Biochemist: The target is a YebG family protein from Pseudomonas: MAVEVLYRSSRDPECLMTNKADAEAHDRMLEVGENLATVFRHVLPSMSEENAETLGIFLSKRRSELVAAIKKDPSAILDLIKSDEAPGGSVVHLASAS

The starting antibody Fv, numbered sequentially along each chain, is: VH: EVKLLESGPGLVQPSQTLSLTCTVSGFPVNFYPISWVRQPPGKGLEWIAAINPYGMPYYNSALKSRLSINRDTSKSQVFLKMNSLQTEDTAIYFCTRGSLFPNRSYWGPGTMVTVSS VL: DIQMTQSPPSLSASLGDKVTITCQASQDISNYLAWYQQKPGKAPRQLIRYASSLGLGTPSRFSGSGSGRDFSFSISNVASEDIASYYCLQYYLLRTFGAGTKLEIK

The two are predicted to dock like this:
Amino acid sequence: MAVEVLYRSSRDPECLMTNKADAEAHDRMLEVGENLATVFRHVLPSMSEENAETLGIFLSKRRSELVAAIKKDPSAILDLIKSDEAPGGSVVHLASAS
Amino acid sequence: EVKLLESGPGLVQPSQTLSLTCTVSGFPVNFYPISWVRQPPGKGLEWIAAINPYGMPYYNSALKSRLSINRDTSKSQVFLKMNSLQTEDTAIYFCTRGSLFPNRSYWGPGTMVTVSS
Amino acid sequence: DIQMTQSPPSLSASLGDKVTITCQASQDISNYLAWYQQKPGKAPRQLIRYASSLGLGTPSRFSGSGSGRDFSFSISNVASEDIASYYCLQYYLLRTFGAGTKLEIK
């Protein structure tokens, strides 16, 4: 019997990880997503909180790709939607990397 | 619009395996943790299992040996299996999703499962 | 596993009363505590999370407090639409519901 260590994401406490860096990355992703959602609803007050949340999370998960596309080639922004269009290839999280 | 809908067999016999499906719409199923919660008739709520956004399963410790939770993101579905059913497993089974930023939860209407010989 | 002891199992209140429900955790759960309302024949609805943070659309007459092991939930100015069962939920490690409190209006 081995000791298991789980790391809690404070912004998603039910999301327990086997690697501290993964828990921290999940929290940082959620922080960016929440700030994006706030910006969206500031500009469009009629946007539902549910949609703002999902859009914020989508963009936050791809924030590095978005920044790179903005800096280099605006048409690359559309690539954000292509990589997420392969739904049958969802990764089952079998092990965490540290 | 966020929606969750449970489907299952209704009536099953003791010792059989329960298979439940939660079909979701209005959000990517792998963005949020999804839980199963049951409620025996006239009794309280009991959390059973969850699958997190990364596909990791979590189980109620008392039931863990009988449970398996999985998902298929391409079908927007979460699956629960429970082996070795007994009459005390008779309950309404709900799937549910929390919110990450707004303080709200989303629940299916539940599906009744009766375990009877 | 973390146990949640919820009290009382039932309450009878008059309209306009203030009622209080408590939950005690078997270990320190920080503020990872939610309160749910379930009206007869309906799915549960989250009213409060993080012990005191009101949910979207939760009336301000609902409140929660506590941290660590001892938590309280209160309804001020009880109304007829508050007839329901109320449950605490810890989500510090896995999830555990309290046994519930039925609220009736006399």

Structural biologist: All structures and effects here come from comparing predicted interfaces, not from measurement.

Biochemist: What does heavy p.Tyr106Lys/light p.Tyr32Arg do?

Structural biologist: It comes out far behind the starting design in the prediction. Heavy Tyr106 normally lies against target Glu50 and hydrogen-bonds to it, while light Tyr32 rests on target Arg8 and Pro13. The variant cannot be placed reliably, so its contacts are unknown, and neither replacement can be blamed alone.

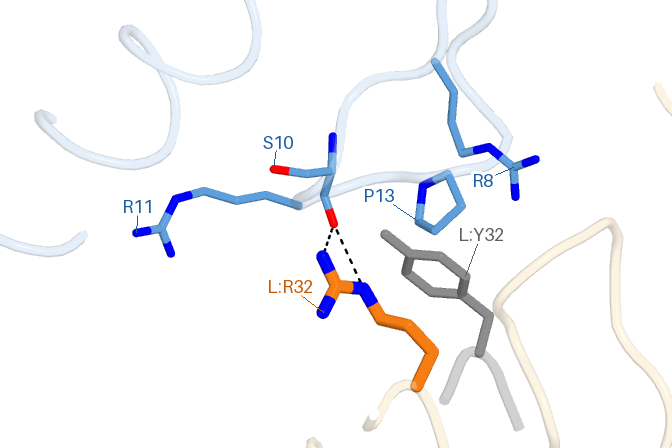
Light p.Tyr32Arg is shown near target Arg8 and Pro13, with the old side chain gray, the new one orange and target residues blue. Only one of the repeated predictions is pictured each time, with dashes for its possible hydrogen bonds; only those that persist from model to model count as bonds in the text.

Biochemist: What about heavy p.Phe31Val?

Structural biologist: The predicted effect is strongly negative. This CDR-H1 phenylalanine covers a helical patch made of target Thr54, Ile57, Phe58 and Lys61. Valine gives no dependable pose. It is still hydrophobic, but probably too short to span the patch, and it offers no other interaction in exchange.

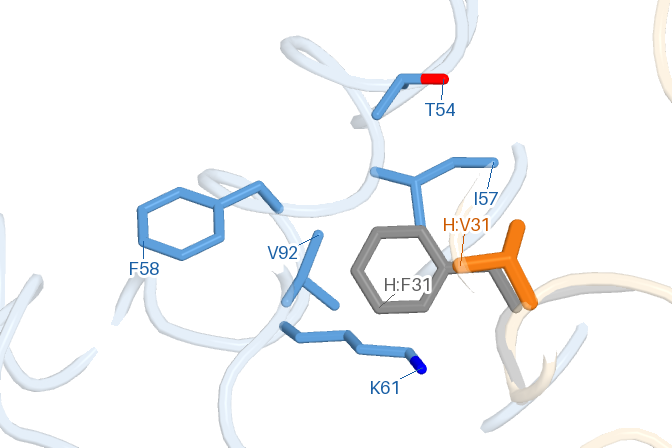
Heavy p.Phe31Val is shown with target Thr54, Ile57, Phe58 and Lys61.

Biochemist: And heavy p.Asn52Tyr, in CDR-H2?

Structural biologist: That falls far behind in the prediction. The asparagine sits against Cys15 in a target loop. A bulky ring may not fit there, although the modelled complex is too uncertain to confirm any crowding.

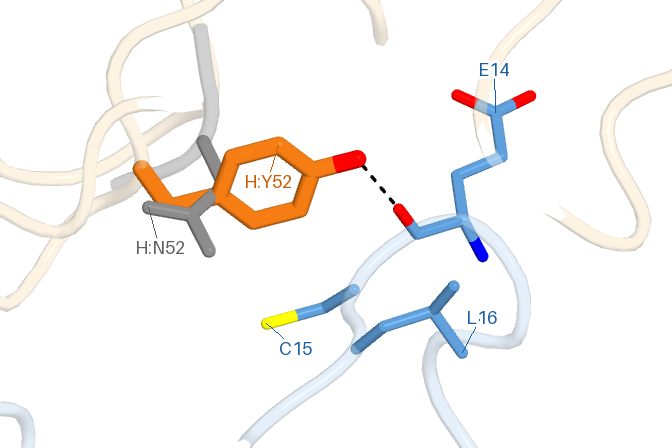
Heavy p.Asn52Tyr appears beside target Glu14, Cys15 and Leu16.

Biochemist: How does heavy p.Tyr32Ser fare?

Structural biologist: Its predicted effect is negative. The CDR-H1 tyrosine hydrogen-bonds to target Glu53 and Thr54 and leans on target Glu53 and Ile57. Serine makes no stable contact, presumably because its hydroxyl cannot reach that far. Heavy Pro33 now meets target Asp12, but this does not make up the difference.

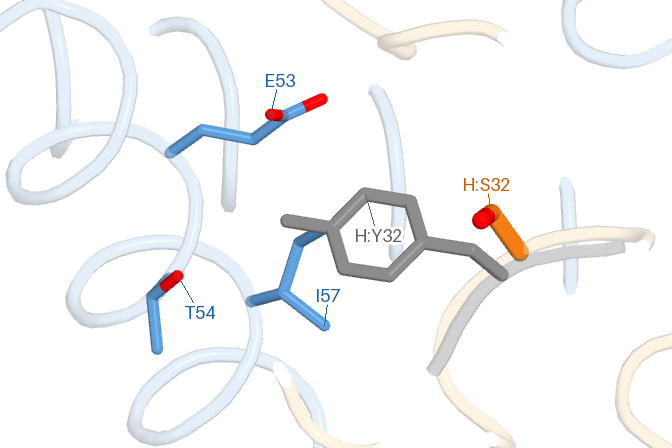
Heavy p.Tyr32Ser is drawn with target Glu53, Thr54 and Ile57.

Biochemist: What happens with heavy p.Phe101Gly/light p.Tyr92Phe?

Structural biologist: The pair comes out about level and is not kept. In CDR-H3, glycine retains the backbone hydrogen bond to target Glu53 but gives up the ring's packing on target Leu30, Gly33, Glu34, Ala37, Glu53 and Ile57. Light Phe92 holds target Arg8 as the tyrosine does, and heavy Arg97 switches its salt bridge from target Glu53 to Glu50. The contacts do not explain why losing so much packing costs so little.

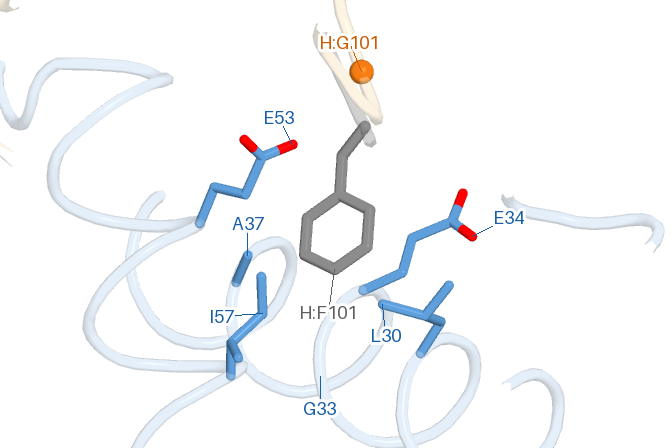
Heavy p.Phe101Gly is shown among target Leu30, Gly33, Glu34, Ala37, Glu53 and Ile57.

Biochemist: And light p.Tyr92Phe by itself?

Structural biologist: The predicted effect is neutral. Either ring at this CDR-L3 position lies against target Arg8, and the hydrogen bond to that residue comes from the antibody backbone, so the hydroxyl looks dispensable. Heavy Tyr58 also gains contact with target Glu14, but the starting design remains the best design so far.

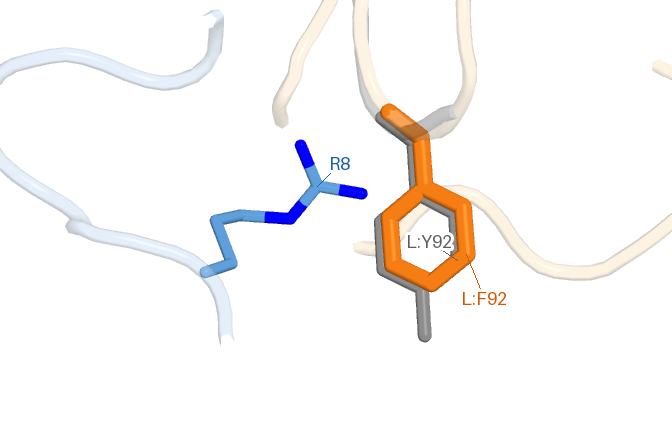
Light p.Tyr92Phe appears next to target Arg8.

Biochemist: Where does heavy p.Phe31Ser land?

Structural biologist: Far behind in the prediction. The ring that covers the target helix from Thr54 to Lys61 is gone, and no trustworthy pose emerges. As with valine, I infer that a small, uncharged side chain supplies nothing to offset the lost packing.

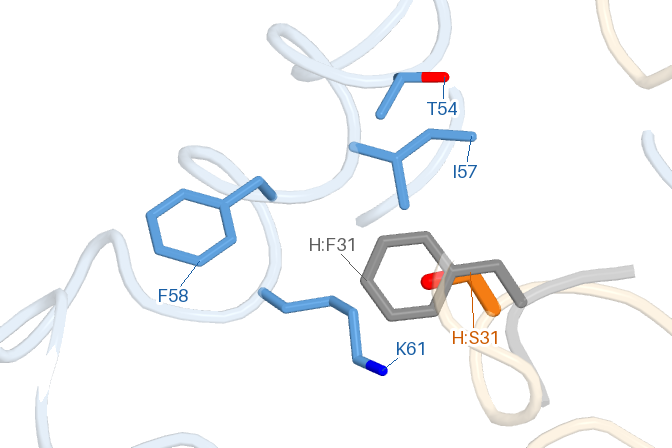
Heavy p.Phe31Ser is drawn with target Thr54, Ile57, Phe58 and Lys61.

Biochemist: The next step is heavy p.Tyr106His. What is the result?

Structural biologist: Essentially a tie in the prediction, so tyrosine stays. Histidine, another polar ring, reproduces both the hydrogen bond and the packing between this CDR-H3 position and target Glu50. Nearby, heavy Asn103 gains a hydrogen bond to target Glu53 as heavy Leu100 loses its own, and heavy Tyr32 gives up some contact.

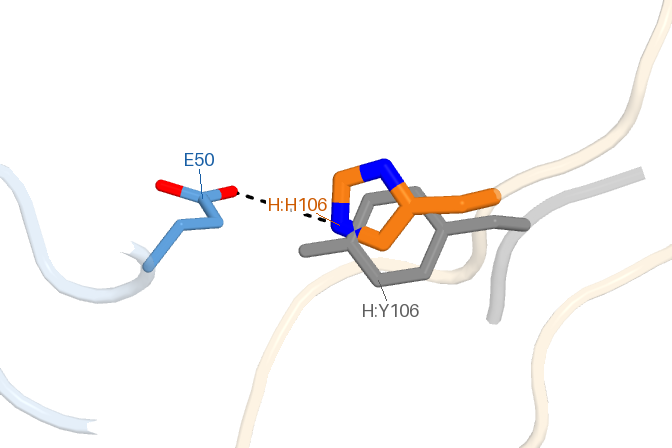
Heavy p.Tyr106His is shown beside target Glu50.

Biochemist: What does heavy p.Tyr54Glu give?

Structural biologist: A large negative predicted effect. This CDR-H2 tyrosine nestles against target Cys15, Met17 and His26 and hydrogen-bonds to the histidine. The variant's placement is unresolved, but a carboxylate is plausibly a poor substitute for a ring against those largely nonpolar, sulfur-containing side chains.

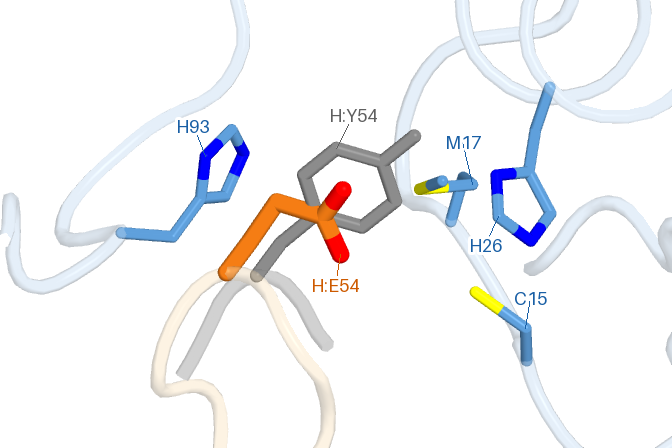
Heavy p.Tyr54Glu is laid onto the earlier design's pose, with target Cys15, Met17, His26 and His93.

Biochemist: How about light p.Tyr32Trp?

Structural biologist: It comes out behind in the prediction. The CDR-L1 tyrosine fits against target Arg8 and Pro13, whereas tryptophan leaves the pose in doubt. Being aromatic is apparently not enough, and the size or shape of the ring may matter against this loop.

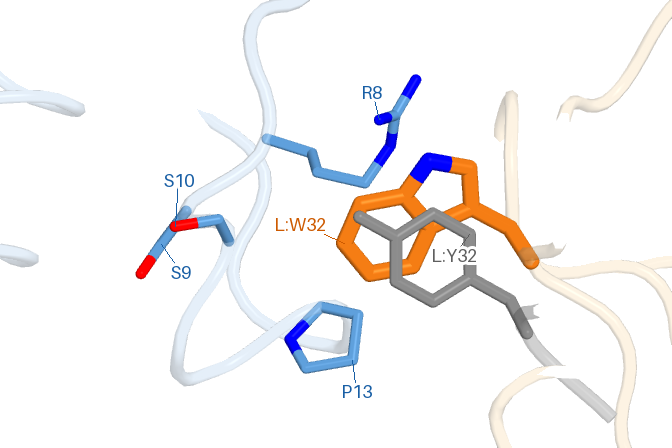
Light p.Tyr32Trp appears with target Arg8, Ser9, Ser10 and Pro13.

Biochemist: And heavy p.Pro102Ile?

Structural biologist: It comes out ahead in the prediction and becomes the best design so far. The CDR-H3 proline touches target Glu49 and Glu53. Isoleucine keeps those, extends to target Glu50 and forms a backbone hydrogen bond to target Glu53, while heavy Leu100 loses that bond. The gain may reflect broader packing, or the backbone NH that proline lacks.

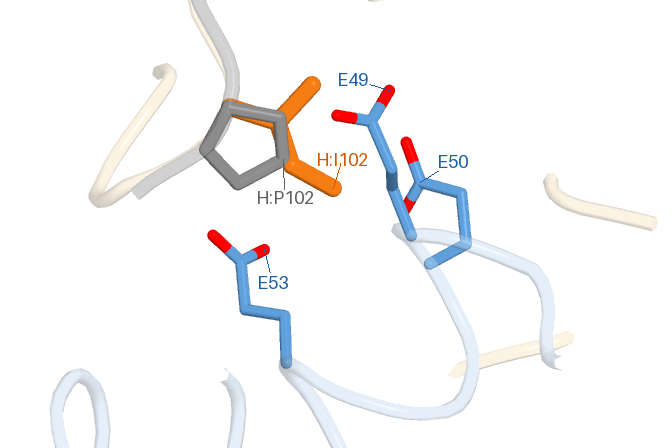
Heavy p.Pro102Ile is shown with target Glu49, Glu50 and Glu53.

Biochemist: With heavy Ile102 carried forward, what does heavy p.Ser105Asp do?

Structural biologist: The prediction is about unchanged, and serine stays. Neither residue at this CDR-H3 position makes lasting contact with the target, which probably explains why the added charge matters little.

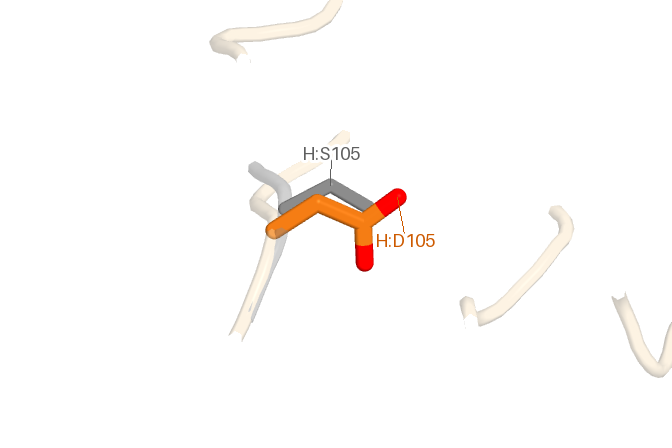
Heavy p.Ser105Asp is shown with no target residue close enough to draw.

Biochemist: What about heavy p.Tyr32Asn?

Structural biologist: Here the predicted effect is negative. Asparagine still hydrogen-bonds to target Glu53, but loses the packing on it and the bond to target Thr54. Heavy Leu100 regains its backbone bond and heavy Tyr54 reaches target Val91, without closing the gap. Together with the serine result, this suggests that the position needs the ring's reach and surface as well as a polar group.

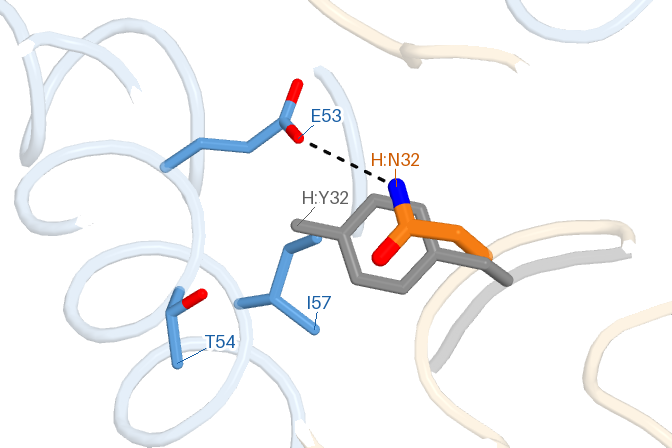
Heavy p.Tyr32Asn is drawn beside target Glu53, Thr54 and Ile57.

Biochemist: How does heavy p.Tyr106Leu compare?

Structural biologist: It comes out even with the best design so far and is not adopted. Leucine only grazes target Glu50 and lacks the tyrosine's hydrogen bond. That bond therefore seems to contribute little to predicted binding.

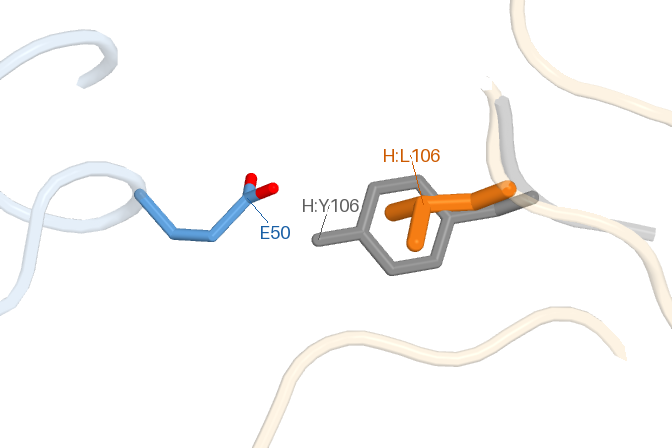
Heavy p.Tyr106Leu appears with target Glu50.

Biochemist: What comes of heavy p.Phe31Asp/heavy p.Pro33Arg?

Structural biologist: The predicted effect is positive, and both replacements are carried forward. Heavy Asp31 gives up the ring's contact with target Thr54 and Phe58, stays against target Ile57 and Lys61, and forms salt bridges with target Lys61 and Arg62. Where heavy Pro33 only brushes target Asp12 and Glu14, arginine forms salt bridges with both. The pose shifts too: heavy Pro28 moves from target Thr54 to Phe58, the heavy Asn30 backbone bonds to target Lys61, and heavy Tyr58 loses its bond to the target Leu16 backbone.

Biochemist: How does that square with valine and serine at heavy position 31?

Structural biologist: Aspartate may repay the lost packing through charge pairing, which neither of those can offer. But it never appears without heavy Arg33, so the credit belongs to the pair.

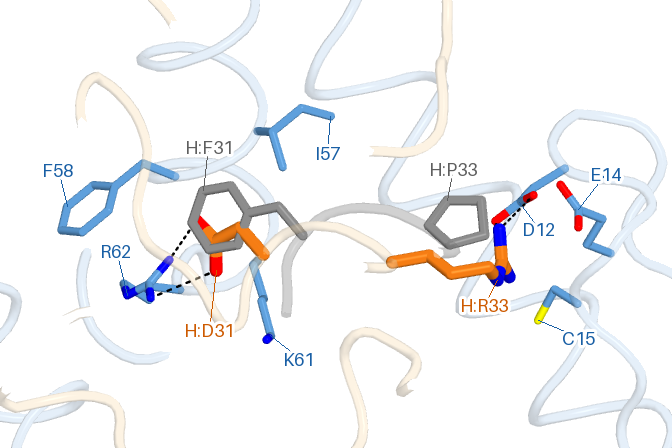
Heavy p.Phe31Asp/heavy p.Pro33Arg is shown with target Asp12, Glu14, Ile57, Lys61 and Arg62.

Biochemist: On that background, what does heavy p.Leu100Pro do?

Structural biologist: It moves ahead in the prediction and is kept. This CDR-H3 leucine lies on target Leu30 and Ile57, and proline holds both while adding target Glu53. Heavy Tyr32 gains packing on target Ile57, heavy Tyr54 on target Lys61 and heavy Met56 on target Met17, though heavy Ile102 loses its backbone hydrogen bond. Proline restricts the backbone, so it may hold the loop in a shape that seats the surrounding residues better.

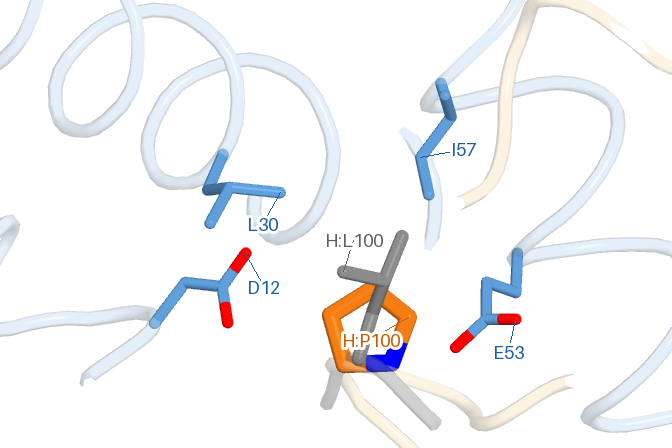
Heavy p.Leu100Pro is drawn with target Asp12, Leu30, Glu53 and Ile57.

Biochemist: And light p.Tyr50Asn?

Structural biologist: The predicted effect is neutral, so it is left out. The CDR-L2 tyrosine rests on target Pro13, and asparagine makes no consistent contact. That bit of packing appears to be expendable.

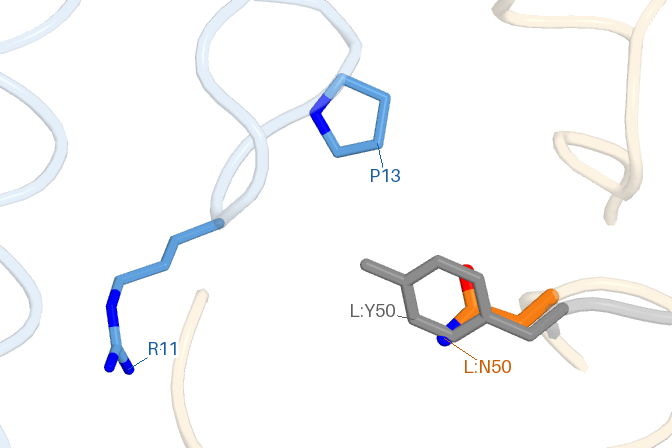
Light p.Tyr50Asn appears near target Arg11 and Pro13.

Biochemist: Which design is best overall?

Structural biologist: The one whose heavy chain carries p.Phe31Asp/p.Pro33Arg/p.Leu100Pro/p.Pro102Ile, with the light chain unchanged. It comes out far ahead of the start in the prediction, and its interface is modelled with confidence.

Its sequence is: VH: EVKLLESGPGLVQPSQTLSLTCTVSGFPVNDYRISWVRQPPGKGLEWIAAINPYGMPYYNSALKSRLSINRDTSKSQVFLKMNSLQTEDTAIYFCTRGSPFINRSYWGPGTMVTVSS VL: DIQMTQSPPSLSASLGDKVTITCQASQDISNYLAWYQQKPGKAPRQLIRYASSLGLGTPSRFSGSGSGRDFSFSISNVASEDIASYYCLQYYLLRTFGAGTKLEIK

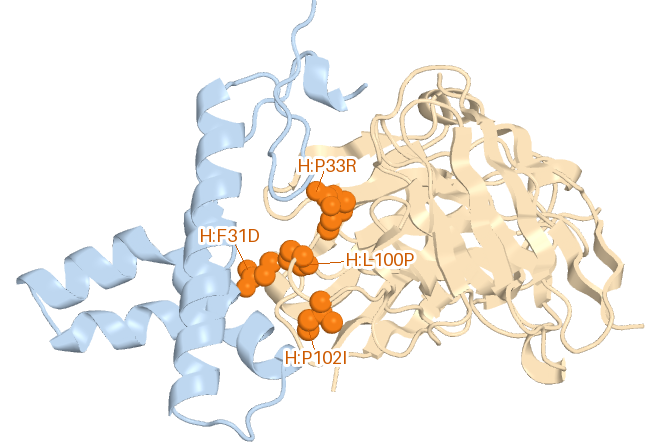
The whole final complex is shown with the target pale blue, the binder pale orange and the side chains that differ from the start as orange spheres.

Biochemist: So what does this target want from a binder?

Structural biologist: The predictions favor complementary charges in CDR-H1, introduced together: heavy Asp31 facing target Lys61 and Arg62, and heavy Arg33 facing target Asp12 and Glu14. In CDR-H3 they favor nonpolar packing on the target helices, with heavy Pro100 on target Leu30, Glu53 and Ile57, and heavy Ile102 along target Glu49, Glu50 and Glu53. They also favor keeping tyrosine at heavy 32, heavy 54 and light 32, and the compact asparagine at heavy 52.

Heavy 105 and 106 and light 50 and 92 tolerate the single replacements tried, without gain, and even heavy Phe101 seems less essential than its broad contact suggests. The predictions argue against small uncharged residues alone at heavy 31, short polar ones at heavy 32, glutamate at heavy 54, and added bulk at heavy 52 or light 32.